# Reading an antibody interface with UPF0235 protein A4E30_00261

The starting design is an antibody Fv whose heavy and light chains both rest against the target, the archaeal UPF0235 protein A4E30_00261.

Target sequence: MDLSKCLRPSADGSEMDIIVTPNSTSPGVQGVDPWRHRLVVKVRAPPEGGRANEEVEELLSSVLGAKVTVSRGHTQRMKVVRIQASEDAVKKSLSGGP

Starting design: VH: QVQLQESGPGLVKPSETLSLTCTVSGFSVDYLAWHWVRQAPGKGLEWLGVIYSGYATLYNTPFTSRLTISVDTSKNQFSLKLSSVTAADTAVYYCARISYKEESHWGQGTLVTVSS VL: EIVLTQSPDFQSVTPKEKVTITCRASQSVEGSLHWYQQKPDQSPKLLIKHTSDLASGIPSRFSGSGSGTDFTLTINSLEAEDAATYYCQQRYSSSRTFGQGTKLEIK

Here is the predicted structure of the unmutated complex.
């Protein structure tokens, strides 16, 4: 997975550009959209009511082993998340195992 | 309420495959991350691996050649298979859902003994 | 593989005392260091996440600190119910590892 165009350092760790698909029956991290350069995240929650943001934060915190907060795009599919981990740590978490 | 329960044979012969199933109720296994952890009698915790449904499976390095973790969404279960077992694989095996925003859930653990 | 070494292996403690347990990593794990509590005959329980964040329902007498390779779990005023084995865990690498454990017993 090539994160070079969606992941960057920040003062407290990293920021990542994501795109969220709500109302999914197959939630999870789906890889990087090669056209938008965003990590694709599918969630079960509907788009309204802030529930999608809460689910994104839980799902990515679980996958990355680090605290994740939606920092921009609270009402949009295209969001920015702040991650309390370095780029290297995020890359290791998303590379999968052997 | 989310509950996890391990099931499978308590006795496995050396060189055979240890097979365990975790049955989940109150939450879909097709969502988030599902872990296996073991603890040999009188010893510490050993992380075996995790399955992120719909994304990836990660294994602890010593187990990459022998361990398989899988999900059966139709039964709401996830499973562990460990091949070529020896006495060193005797342990209590736990399945778990670990959450960093909500409460985590663990099975009660099941002892598997590897013996002739 | 990232090895986590806890100290001490065992400590006999008196209620209301301050207890400190350390965890040293063989290489930097940044802030991806978590603590678990396991009471006798029970499943492990997440105690502290991300170095210093208390898990849900954990009493404030527990705290965590550190970064990189050196981490500390502190119990400010020990209660009898805190008799347990404590494990640190790193999630920095895809091959998560636990420390060997620190057993606390009440005098």

Residues are numbered sequentially along each chain, not by an antibody scheme. Heavy-chain loops follow a target helix, with Tyr31 at the target's Glu55, Lys101 at its Glu57, Ser99 at its Glu58, and Tyr52 at its Ser62 and Val63. The light chain reaches the target's Ala66, Lys67, Ser86 and Ala89.

All structures, and the effect of every change on binding, are computed rather than measured.

## Light-chain CDR1 and heavy-chain CDR2

Q: Light-chain Gly31 has no stable contact with the target. In what direction, if any, would G31F move binding?

A: Sharply upward, by prediction, and this candidate becomes the running best. The new ring lies against the target's Gln84, probably covering surface that glycine, with no side chain, leaves open.

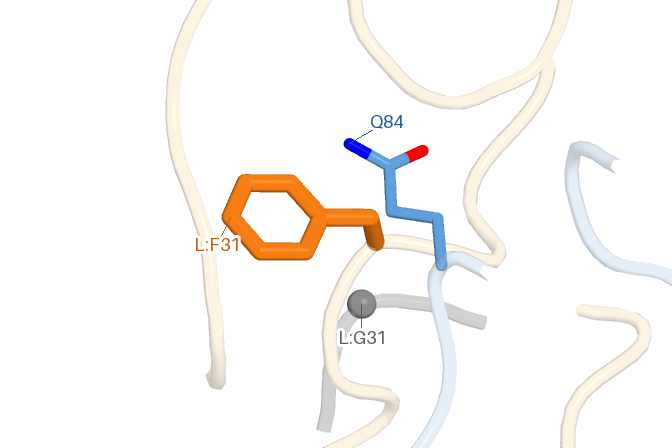
Light-chain G31F beside target Gln84, with the old residue gray, the new one orange and the target's residues blue. These views use one predicted model apiece and draw its polar contacts as dashes; a bond that most other predictions lack is treated as absent in the text.

Q: Heavy-chain Ala56 also lacks a steady partner. If A56L were adopted, would it be worth keeping?

A: No, predicted binding falls steeply, so alanine stays. Leucine reaches the target's Gly97 and Pro98, while heavy-chain Tyr100 trades the target's Ser62 for Lys67. The extra bulk may shift the binder out of a better fit.

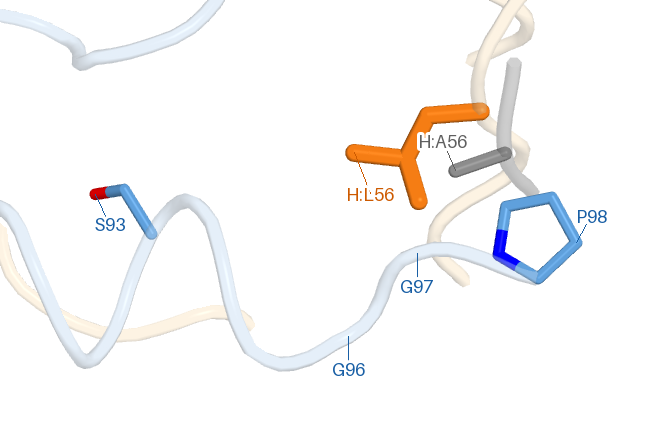
Heavy-chain A56L with target Ser93, Gly96, Gly97 and Pro98.

Q: Nearby, heavy-chain Ser53 makes no consistent target contact. How would you characterise the effect of S53I?

A: Favourable: modelled binding improves, and the change is carried forward. Isoleucine only grazes the target's Pro27 and Gly28, and heavy-chain Leu32 loses contact with target Glu58. A little nonpolar cover may help, but these contacts do not clearly explain the gain.

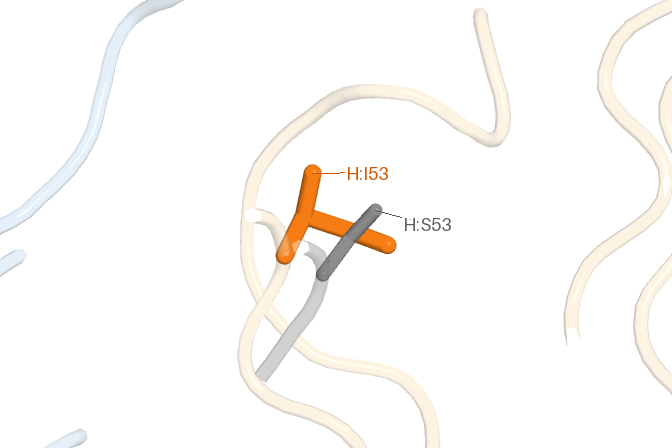
Heavy-chain S53I, with no target residue close enough to be drawn.

## Heavy-chain CDR1 and the target's Arg44

Q: Heavy-chain Tyr31 rests against the target's Pro27, Arg44 and Glu55, hydrogen-bonding to the last. Which way, if at all, would Y31E move binding?

A: Downward in the model, so the running best stands. Glutamate holds no steady contact, although heavy-chain Asp30 gains a backbone hydrogen bond to target Arg44 and heavy-chain Leu32 regains target Glu58. Losing the ring is the likely cost, perhaps compounded by a negative charge near the target's Glu55.

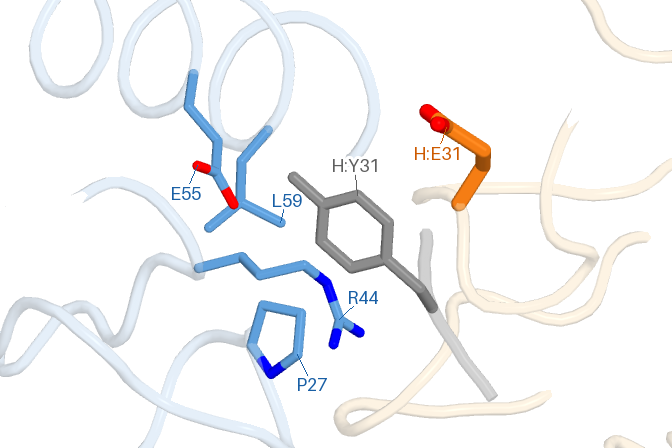
Heavy-chain Y31E with target Pro27, Arg44, Glu55 and Leu59.

Q: Heavy-chain Y31L offers the same three target residues a nonpolar side chain instead. Would it be worth keeping?

A: No, computed binding declines, and tyrosine remains. Leucine still meets the target's Pro27 and Arg44 but loses Glu55 entirely. This suggests that nonpolar character alone cannot replace the reach of a broad ring.

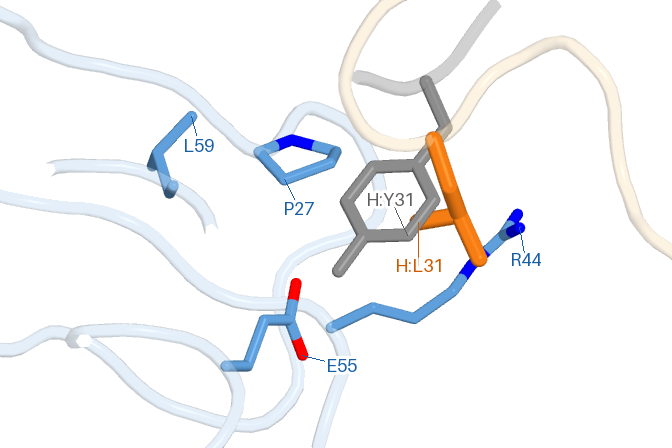
Heavy-chain Y31L with target Pro27, Arg44, Glu55 and Leu59.

Q: Heavy-chain Ser28 just brushes the target's Arg44. What is the effect of S28Q?

A: Neutral: predicted binding is about the same, and the change is not kept. Glutamine makes the same glancing contact, so its extra length seems to add nothing.

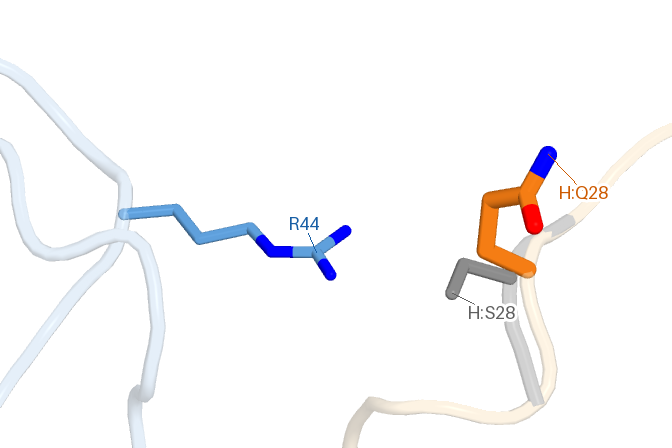
Heavy-chain S28Q beside target Arg44.

## The target helix and the loop after it

Q: Heavy-chain Tyr52 lies against the target's Ser62 and Val63 and hydrogen-bonds to the Ser62 backbone. Light-chain Ser32 hydrogen-bonds to the backbone of target Gly65. Where would heavy-chain Y52S + light-chain S32N take binding?

A: Far downward, by prediction, and neither change is kept. Heavy-chain Ser52 scarcely reaches target Val63. Light-chain Asn32 bonds to the backbones of the target's Gly65 and Gln84 and touches its Ala66. Meanwhile, heavy-chain Tyr55 leaves the target's Leu94, Gly97 and Pro98 for Gly28 and Leu59. This candidate alone cannot tell us which change is responsible.

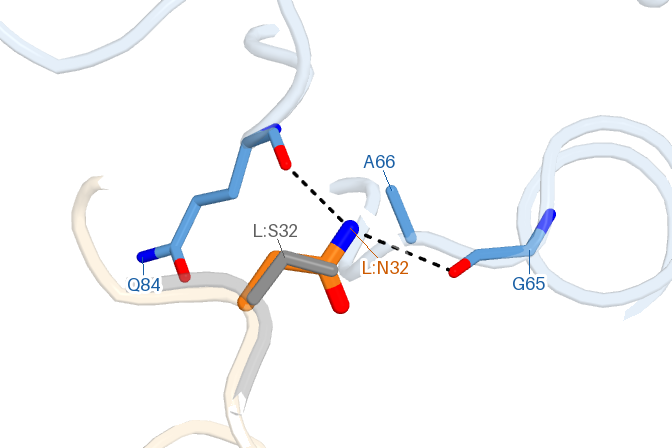
Light-chain S32N with target Gly65, Ala66 and Gln84, the old binder laid onto the new pose.

Q: Would light-chain S32N alone, replacing the serine bonded to target Gly65, be worth adopting?

A: No, expected binding again drops heavily, so serine stays. Asparagine keeps the hydrogen bond and presses against Gly65, but heavy-chain Tyr100 loses its packing with target Ser62, as does light-chain Glu30 with target Ser86. The site probably has room only for a small residue. This change could account for the pair's decline, leaving the effect of heavy-chain Y52S unknown.

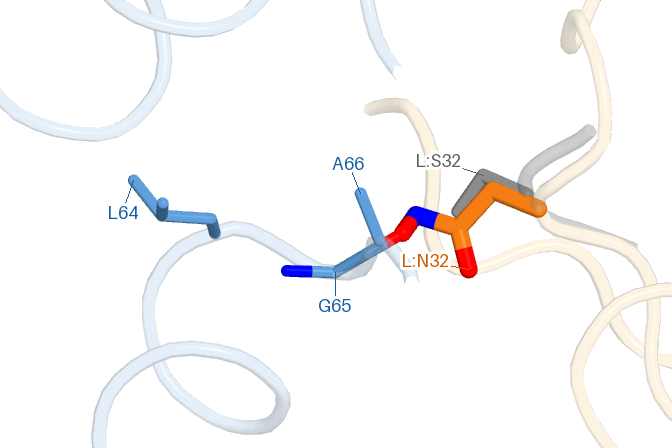
Light-chain S32N with target Leu64, Gly65 and Ala66.

Q: Heavy-chain Tyr31 covers the target's Pro27, Arg44 and Glu55, while heavy-chain Tyr52 covers its Ser62 and Val63. How would you characterise Y31N + Y52R?

A: Neutral: modelled binding hardly moves, and the running best is unchanged. Asparagine skims target Arg44 and Glu55, and arginine hydrogen-bonds to the target's Val63 backbone. Heavy-chain Asp30 also gains a backbone hydrogen bond to target Arg44. Since other replacements of Tyr31 fare worse, a gain may be offsetting a loss here, but neither change is tested alone.

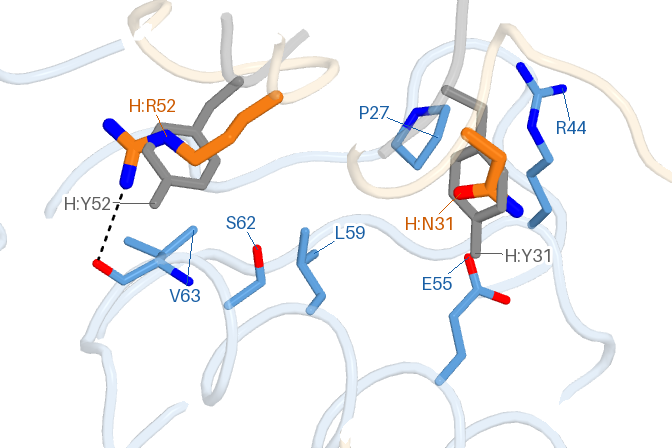
Heavy-chain Y31N + Y52R with target Pro27, Arg44, Glu55, Leu59, Ser62 and Val63.

Q: Heavy-chain Ser99 hydrogen-bonds to the target's Glu58. In what direction, if any, would S99G move binding?

A: The prediction stays roughly put, and serine is retained. Glycine loses the bond, but heavy-chain Glu102 now touches Glu58 and makes a backbone hydrogen bond with it, which may compensate.

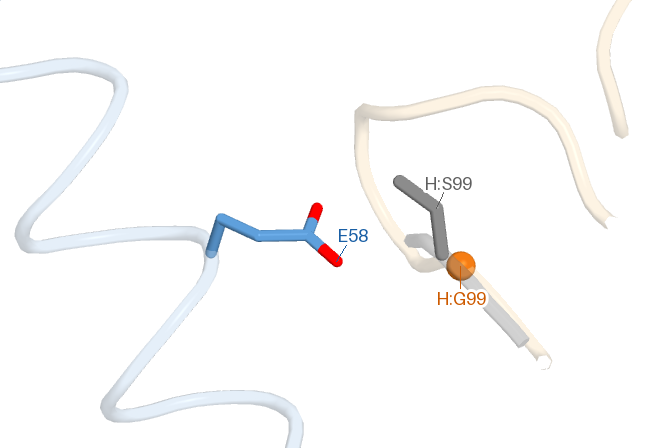
Heavy-chain S99G beside target Glu58.

## The CDR3 loops and heavy-chain CDR2

Q: Light-chain Tyr92 sits against the target's Ala89. If Y92K were adopted, would it be worth keeping?

A: No, predicted binding weakens, and the change is dropped. Lysine also touches Ala89, so the partner is unchanged. A flat ring plausibly covers alanine's methyl group better than a flexible, charged chain does.

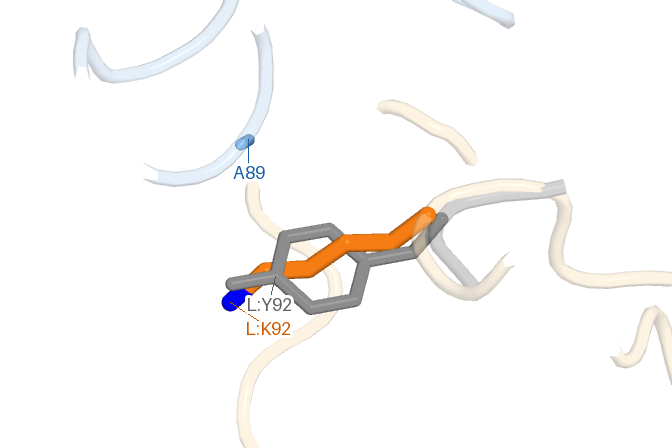
Light-chain Y92K beside target Ala89.

Q: Light-chain Arg91 hydrogen-bonds to the target's Ser62 backbone and leans on its Gly65. What is the effect of R91L?

A: Favourable: computed binding improves, giving a new running best. Leucine keeps the Gly65 contact without the hydrogen bond, and heavy-chain Leu32 loses touch with target Leu59. Stripping water from arginine's charge is costly, and one backbone bond may not have repaid it.

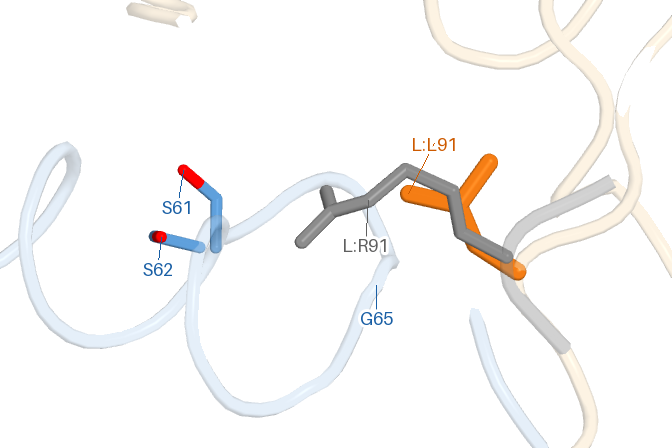
Light-chain R91L with target Ser61, Ser62 and Gly65.

Q: Heavy-chain Tyr55 touches the target's Val29, Val63, Gly97 and Pro98 and hydrogen-bonds to its Leu94 backbone. Heavy-chain Tyr100 touches target Ser61 and Ser62 and makes a backbone hydrogen bond to Glu58. Which way would Y55W + Y100Q move binding?

A: Upward in the model, and both changes are carried forward. Tryptophan loses the hydrogen bond but keeps the other contacts and spreads over the target's Met1 and Leu94. Glutamine preserves its predecessor's contacts and also lies against Glu58. Light-chain His50 and Arg96 gain hydrogen bonds to the target backbone at Lys67 and Val63, respectively. A larger ring plausibly suits this mostly nonpolar patch, though the credit belongs to the pair.

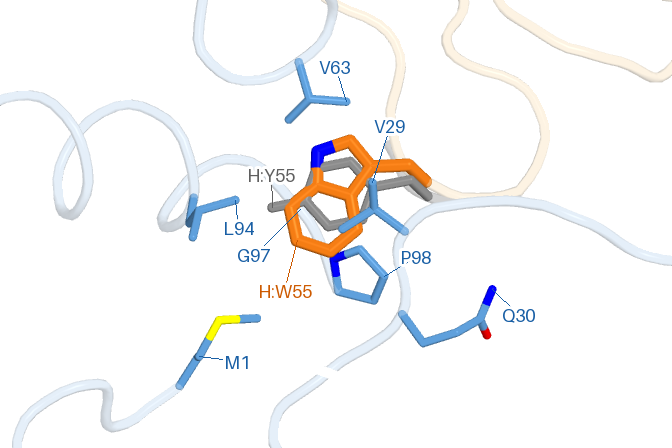
Heavy-chain Y55W with target Met1, Val29, Val63, Leu94, Gly97 and Pro98.

Q: Light-chain Ser94 has no lasting target contact. Would S94K be worth keeping?

A: Not especially; expected binding barely changes, and serine stays. Lysine reaches the target's Ser93 and hydrogen-bonds to its Ser95 backbone. The cost of holding a long, mobile side chain still may cancel that benefit.

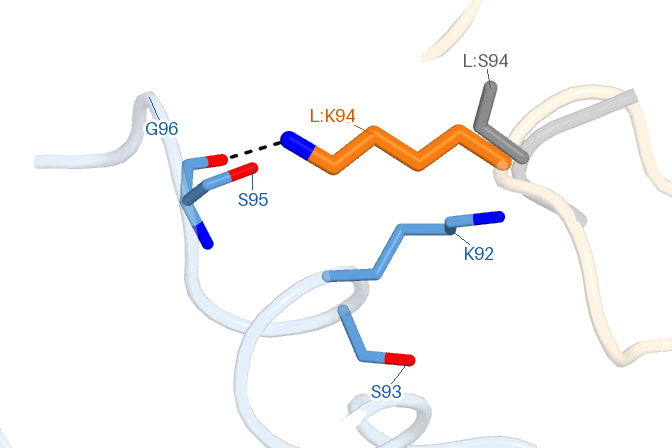
Light-chain S94K with target Lys92, Ser93, Ser95 and Gly96.

Q: Heavy-chain Tyr52 still covers the target's Ser62 and Val63 and bonds to the Ser62 backbone. How would you characterise Y52I?

A: Favourable: predicted binding improves, and the change is kept. Isoleucine touches both residues without the hydrogen bond. The target's Arg44 gains a hydrogen bond with heavy-chain Ser28 and a salt bridge with heavy-chain Asp30, and heavy-chain Leu32 returns to target Glu58. In exchange, heavy-chain Tyr31 loses its bond to target Glu55, and heavy-chain Gln100 loses packing with target Glu58 and Ser62. The more compact side chain may let the neighbouring loop settle closer to Arg44.

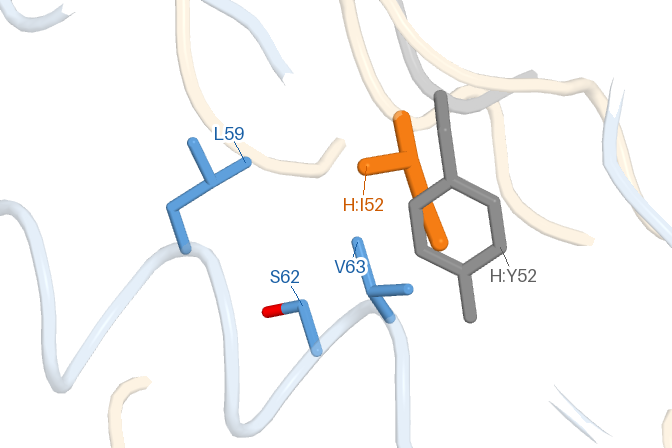
Heavy-chain Y52I with target Leu59, Ser62 and Val63.

## The whole interface

The overall best design combines heavy-chain Y52I + S53I + Y55W + Y100Q with light-chain G31F + R91L. It is predicted to bind far better than the start, and its interface is modelled with confidence.

Final design: VH: QVQLQESGPGLVKPSETLSLTCTVSGFSVDYLAWHWVRQAPGKGLEWLGVIIIGWATLYNTPFTSRLTISVDTSKNQFSLKLSSVTAADTAVYYCARISQKEESHWGQGTLVTVSS VL: EIVLTQSPDFQSVTPKEKVTITCRASQSVEFSLHWYQQKPDQSPKLLIKHTSDLASGIPSRFSGSGSGTDFTLTINSLEAEDAATYYCQQLYSSSRTFGQGTKLEIK

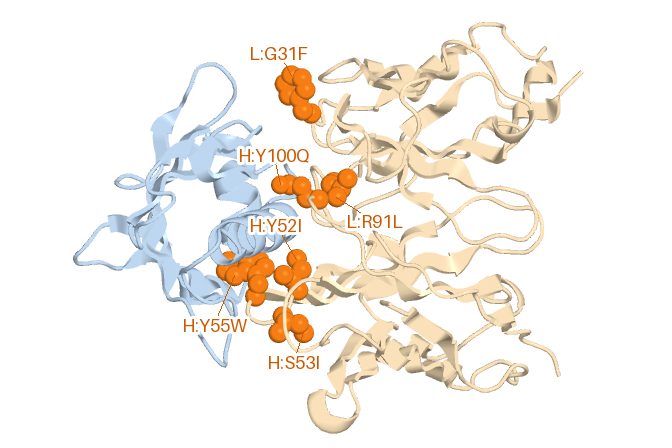
The final complex, with the target pale blue, the binder pale orange and the side chains that differ from the start as orange spheres.

The predictions favour aromatic cover at several separate patches: light-chain Phe31 on the target's Gln84, light-chain Tyr92 on its Ala89, and heavy-chain Tyr31 across its Pro27, Arg44 and Glu55. They also favour heavy-chain Trp55 on the nonpolar surface around target Val29 and Leu94, tested only together with heavy-chain Gln100. Near the target's Ser62 to Gly65, they prefer branched nonpolar residues at heavy-chain 52 and light-chain 91, even at the price of a hydrogen bond, and a small serine at light-chain 32. Isoleucine is also preferred at heavy-chain 53, for less obvious reasons.

In the final model, heavy-chain Asp30 and Lys101 and light-chain Asp53 form salt bridges with the target's Arg44, Glu57 and Lys67, respectively, although no candidate tests them directly.

The predictions argue most strongly against asparagine at light-chain 32 and leucine at heavy-chain 56, and also against glutamate or leucine at heavy-chain 31 and lysine at light-chain 92. An added contact does not guarantee better predicted binding, so weigh each one against what shifts elsewhere in the interface.